Refining a helical minibinder against a Halorientalis NAD-binding protein

An arginine stands out on one face of an NAD-binding protein from Halorientalis, its long, charged side chain lying near a group of leucines, with acidic residues at the edges of the site. That face is the target for a 91-residue minibinder, which meets it with two helices. However plausible they seem, the structures and binding effects described here are all computed, not measured.

Target sequence: MTLVKKGRPSLGCSGDSPTVVVVGRRAAKALAVHLDETTTVRYASSDQQLVRQATNAGLDAGCVDETDAGSLCPVTEHADAAVVVFDSNRSTLLTAQLLRVCCNVEDVFATVTEPAHVDAFEGTGIRLLDTQSWLAGIVREELALSAVDA

Starting binder: PSEEEERKREKTEMDKRSIRNYLRIKRFLKEKMRRKRERGEEISEDEEEFVQDILDFIDQQIEKLSKEILELSGGEEREVVDEFLEEMRAD

The predicted pose of the binder on its target:
């Protein structure tokens, strides 16, 4: 059992099956590094330099074509969840749909940066992460703390 | 059969499965947009352009995979590919 990562007690031999696959580019890599502190993560990207950087940082990382189910499904095999983080909402929706529909990943999360595109995810089975609202909340808390007199 | 022939068969079956999944995604998006219009919900220009961009990309992927299937199968899968392309172009 890894003290840093959440795991089931019987995982000593299951080795290469991630709990979460994170797909994307630079922001996805940053997320994968943080998630890897508490769970078994695989990072997947079409950017070979980012994959090398992730591997050098100790992540289980692999190169994929995020537009090709044949490339995506092997890296998400047996994963409990996938998180899709791209700068482009088209890439995010399509890759998330490929993972959900083609690779049968049970839980697919995606980040969306434009409110006008949120409705396109409705009914797809993809769970949206409202990272901007959460970040705004953190900033508001920090501003309130700064306003407090000693 | 040789290892190469087996590999081609496996890739061909993967490609067919991918096309079927793309067609399913396309049907979901088109049906969702149709239902919004029937309910009288307004669809913004941004949402409509976004969905259309995705549908166009799906069509490009189906055409790419269809070409690969015909190349790998030596034309033996022509009837299946024709069915895929017919469904892709259907309203």
């Amino acid at each position: 059992m890894t003290l840093v990562k959440k795991g089931r007690p019987s995982l000593g031999c299951s080795g290469d099956s991630p709990t979460v696959v994170v797909v994307g580019r630079r922001a996805a890599k940053a997320l994968a590094v943080h998630l890897d502190e508490t769970t078994t993560v695989r990072y997947a990207s079409s950017d070979q330099q980012l994959v090398r950087q992730a591997t050098n940082a100790g992540l289980d990382a692999g190169c994929v074509d995020e537009t090709d189910a044949g490339s995506l499904c092997p890296v998400t095999e047996h994963a409990d969840a996938a998180v899709v983080v791209f700068d482009s909402n088209r890439s995010t929706l399509l890759t998330a749909q490929l993972l959900r529909v083609c690779c049968n990943v049970e839980d697919v999360f995606a980040t969306v940066t434009e409110p006008a595109h949120v409705d396109a995810f409705e009914g797809t089975g993809i769970r949206l992460l409202d990272t901007q609202s959460w970040l705004a909340g953190i900033v508001r808390e920090e501003l309130a703390l700064s306003a407090v007199d000693a | 059969p040789s290892e190469e022939e087996e590999r081609k068969r496996e890739k061909t079956e993967m490609d067919k499965r991918s096309i079927r999944n793309y067609l399913r995604i396309k049907r979901f998006l088109k049906e969702k947009m149709r239902r919004k219009r029937e309910r009288g919900e307004e669809i913004s220009e941004d949402e409509e352009e976004f969905v259309q961009d995705i549908l166009d990309f799906i069509d490009q992927q189906i055409e790419k995979l269809s070409k690969e299937i015909l190349e790998l199968s030596g034309g033996e899968e022509r009837e299946v590919v024709d069915e895929f392309l017919e469904e892709m172009r259907a309203d």

At the start, the binder's first helix lies along target L94, Q97, L98, V101 and C102, while its second crosses the arginine, R90. Each variant is made from the incumbent, the leading design at that point, and is compared with it.

1. I58F is a poorer predicted binder. Binder I58, on the second helix, rests against target L94, but with phenylalanine here the model cannot place the binder reliably. The ring may be too bulky for the space. Isoleucine stays.

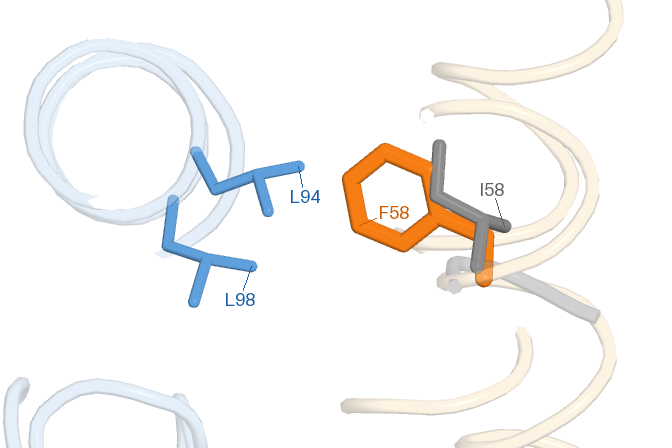
Swap I58F near target L94 and L98, with the old side chain gray, the new one orange and target residues blue. Dashes in these pictures mark polar contacts in a single prediction; the text goes by what most predictions agree on, which may be fewer bonds.

2. With F57N, predicted affinity falls. Binder F57, next along the same helix, also lies against target L94, and the asparagine variant has no dependable docked structure. A small polar amide is probably a poor substitute for a ring that covers a leucine. F57 is retained.

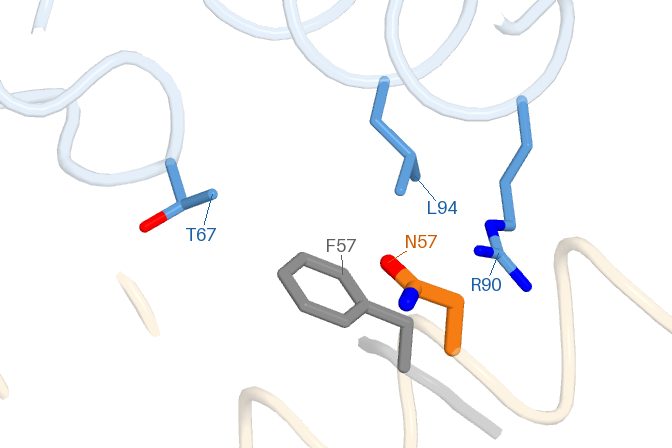
Swap F57N with target T67, R90 and L94.

3. D53L is less likely to bind, by the model. Binder D53, on the second helix, forms a salt bridge with target R90. Leucine cannot pair with that charge, which may be why the variant's position on the target becomes uncertain. The aspartate remains.

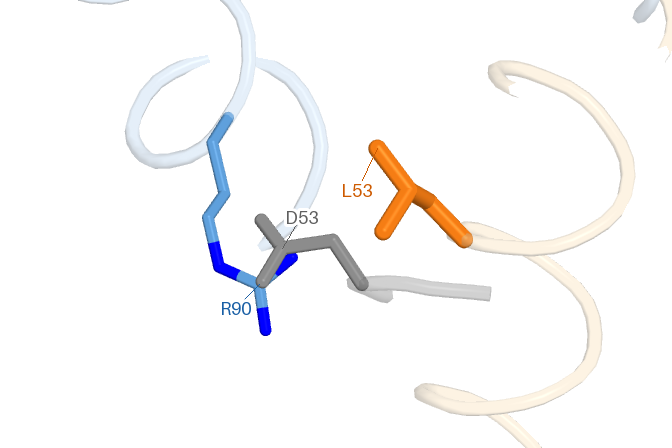
Swap D53L beside target R90.

4. I58V leaves predicted affinity essentially unchanged. The shorter valine only grazes target L94, and binder K32 loses a contact with target A120. Position 58 thus seems to tolerate a smaller side chain better than a larger one. The incumbent stands.

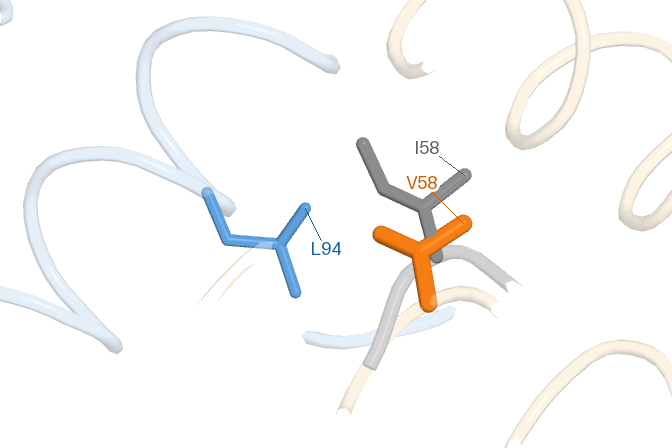
Swap I58V beside target L94.

5. F50L raises predicted affinity sharply. On the second helix, binder F50 touches target N89, R90, L93, H117, A120 and F121, whereas leucine keeps only N89, R90 and H117. Binder K32 also gives up its packing against target A120. Fewer contacts can evidently go with a better result, perhaps because the ring crowds this recess and leucine fits more easily. F50L becomes the incumbent.

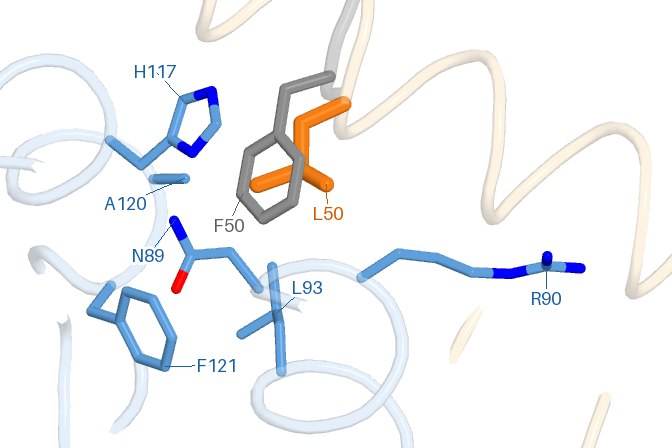
Swap F50L among target N89, R90, L93, H117, A120 and F121.

6. F57Q is far inferior by the score. In the current incumbent, binder F57 spans target T67, R90 and L94; with glutamine, no trustworthy arrangement emerges. Amides of both lengths have now fared poorly, suggesting that this position needs a broad nonpolar surface. The swap is dropped.

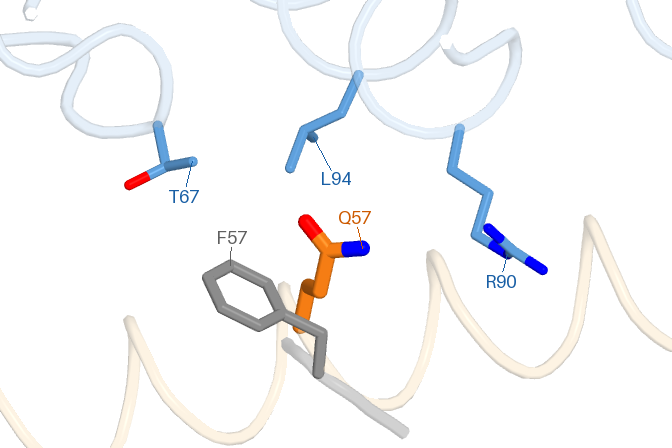
Swap F57Q with target T67, R90 and L94.

7. E47D is predicted to destabilize the complex severely. Binder E47, on the second helix, lies against target D119 and A120, despite sharing the charge of D119. The shorter aspartate instead meets target H117 and V118, hydrogen bonding to the V118 backbone. Binder L29 and V51 now reach target F121, and binder K36 pairs with D119, but binder K32, D46 and L50 lose contacts with target A120, A116 and H117, respectively. The interface appears to shift into a less favorable arrangement, and E47 is kept.

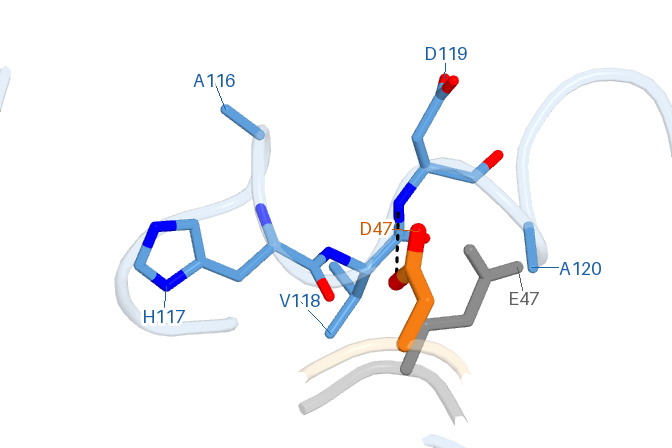
Swap E47D beside target A116, H117, V118, D119 and A120.

8. Predicted affinity drops steeply with K32E. Binder K32, on the first helix, hydrogen bonds to the backbone of target D119 and A120, whereas glutamate merely touches target G123. Neighbors move too: binder D46 trades target A116 for H117, and binder L50 trades H117 for V118. Repulsion from target D119 and E122 is a plausible cause. Lysine stays.

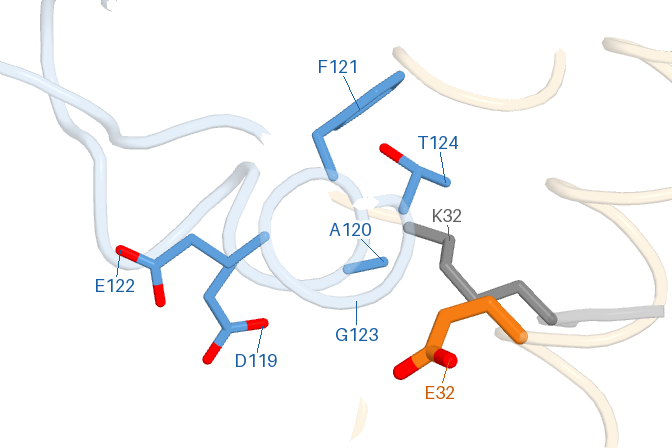
Swap K32E along target residues D119 to T124.

9. L50I makes a poorer predicted binder. Isoleucine keeps target H117 and adds A120 but leaves N89 and R90, while binder D46 loses target A116. The two side chains are isomers, so shape is the likely difference: isoleucine branches closer to the backbone. Leucine is retained.

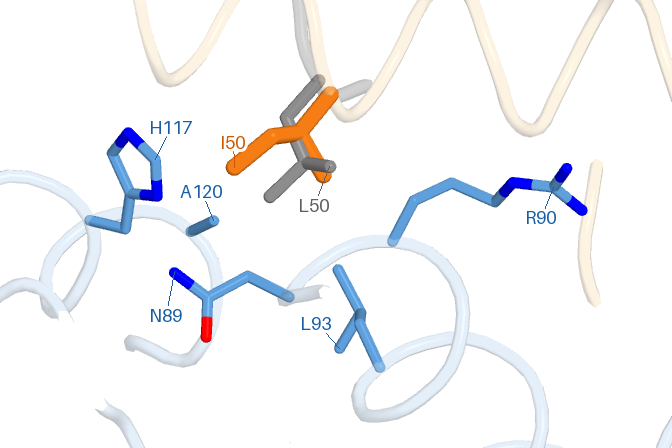
Swap L50I among target N89, R90, L93, H117 and A120.

10. N21D is predicted to stabilize the complex greatly. Binder residue 21, on the first helix, touches target A69 and C102 both before and after the swap. The change adds a negative charge with little difference in shape, and the contacts do not explain the gain. This variant takes over as incumbent.

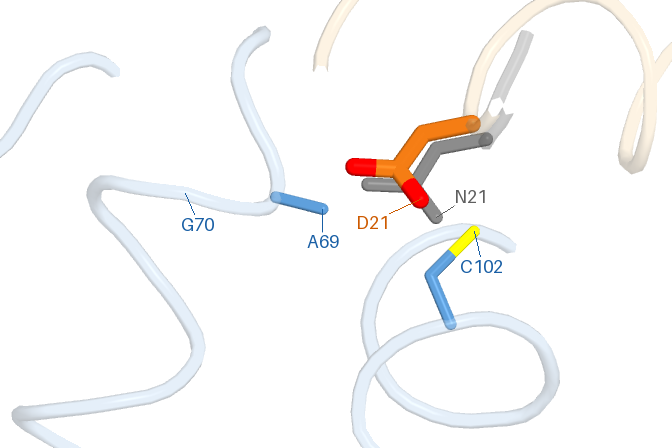
Swap N21D near target A69, G70 and C102.

11. With I25V, predicted affinity rises. Valine, on the first helix, keeps target Q97, L98 and V101 and gives up C102. Binder K32 gains contact with target G123 but loses a hydrogen bond to the backbone of target E122. A smaller nonpolar side chain may let the helices settle together more comfortably. I25V is carried forward.

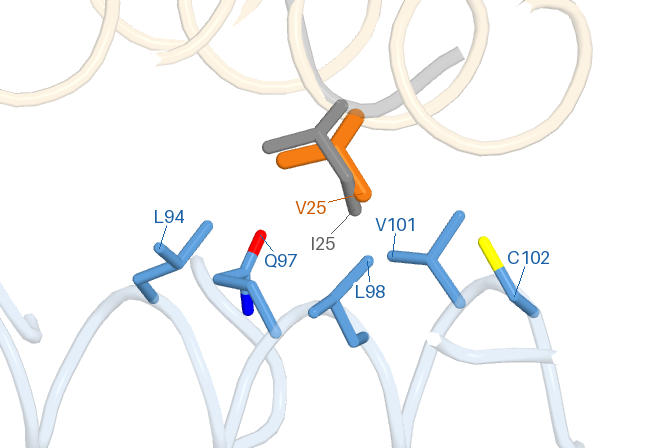
Swap I25V with target L94, Q97, L98, V101 and C102.

12. K32I is about as likely to bind as the incumbent, by the model. Isoleucine preserves contact with target G123 and T124 but cannot make lysine's hydrogen bond to the target A120 backbone. Binder I58 gains target L94, while binder K36 loses its salt bridge to target E122 and binder L50 leaves target L93. A positive charge at 32 thus seems dispensable here, although a negative one was costly earlier. The incumbent is unchanged.

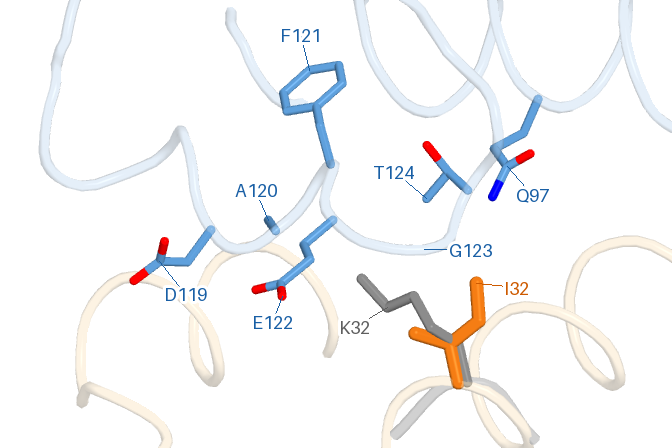
Swap K32I near target Q97 and residues D119 to T124.

13. S18N is much less likely to bind, by the model. Binder S18, on the first helix, hydrogen bonds to target D68, and so does the larger asparagine. The contacts give no reason for so large a loss. Serine remains.

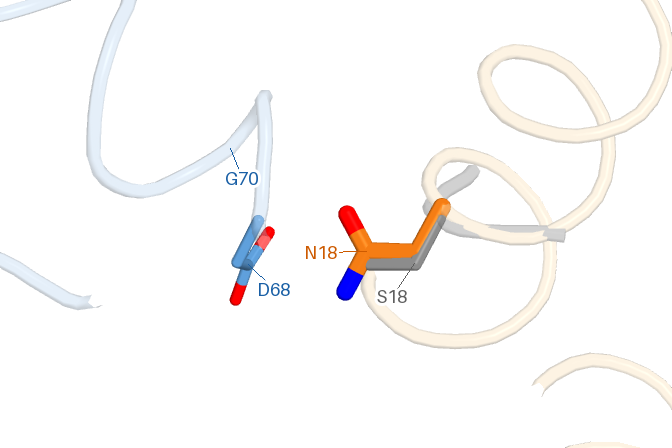
Swap S18N near target D68 and G70.

14. Y22L/I54V is a better predicted binder. On the first helix, binder Y22 hydrogen bonds to the backbone of target T67, whereas leucine just brushes target T67, L94 and L98. On the second, V54 meets target R90 and L93 as isoleucine did. Binder L50 gains target A120, and binder I58 gains target L94. Smaller side chains may permit a closer fit, but neither swap can be credited alone. Both enter the incumbent.

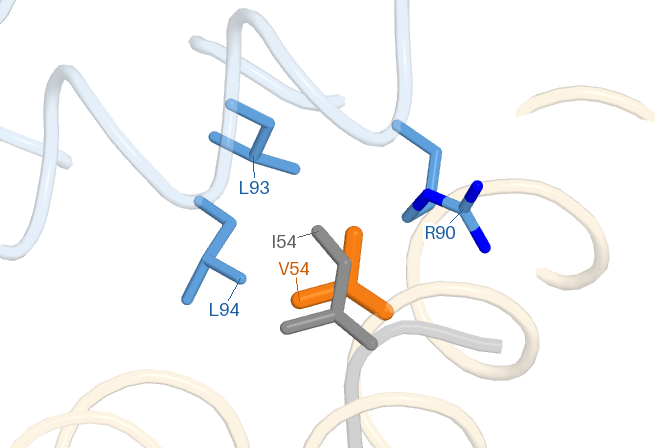
Swap I54V with target R90, L93 and L94.

15. S18N/L29F holds predicted affinity about level. Asparagine rests against target D68, which serine now only skims. Farther along the first helix, F29 extends leucine's contact with target Q97 to L93 and T124. Binder K32 gains a hydrogen bond to the target D119 backbone but leaves G123, binder F28 loses target V101, and binder K36 loses its salt bridge. F29 might offset a penalty from N18, but the incumbent has also changed since S18N was tried alone. Neither swap is kept.

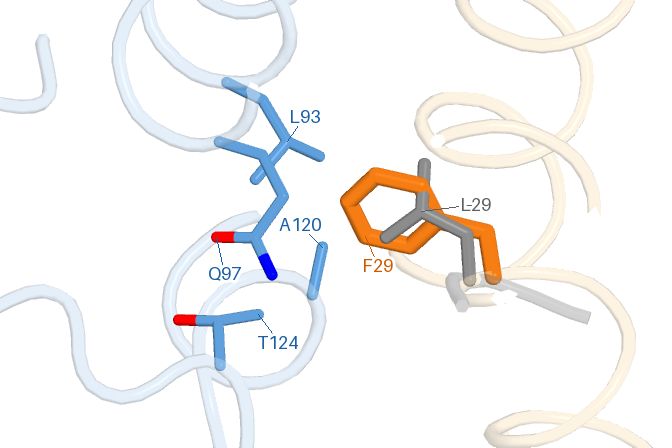
Swap L29F with target L93, Q97, A120 and T124.

The best design overall is variant 14, which carries N21D/Y22L/I25V/F50L/I54V. It is a far better predicted binder than the starting design, and its interface is modelled with confidence.

Final binder: PSEEEERKREKTEMDKRSIRDLLRVKRFLKEKMRRKRERGEEISEDEEELVQDVLDFIDQQIEKLSKEILELSGGEEREVVDEFLEEMRAD

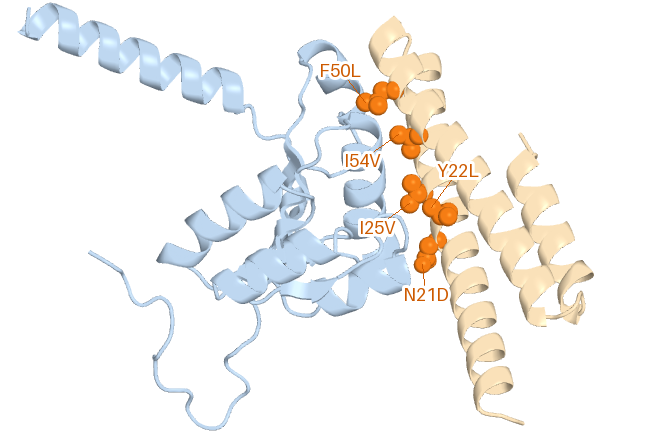
The whole final complex, with the target pale blue, the binder pale orange and side chains that differ from the start as orange spheres.

For this target, the predictions favor a nonpolar core of modest bulk, flanked by charged side chains. Around target R90 and L94, they favor binder leucine at 50 over phenylalanine or isoleucine, aspartate at 53 for the salt bridge, phenylalanine at 57, and isoleucine or valine at 58. On the first helix, they favor aspartate at 21 and valine at 25, with binder R24, F28 and L29 adding contacts to target V101 or Q97. Binder L22 and V54 are supported only as a pair. Toward target D119 and E122, they favor glutamate at binder 47 and either lysine or isoleucine at 32, with binder K36 supplying a salt bridge. They weigh against a ring at 58, an amide at 57, leucine at 53, aspartate at 47, glutamate at 32, and asparagine at 18 as a lone swap.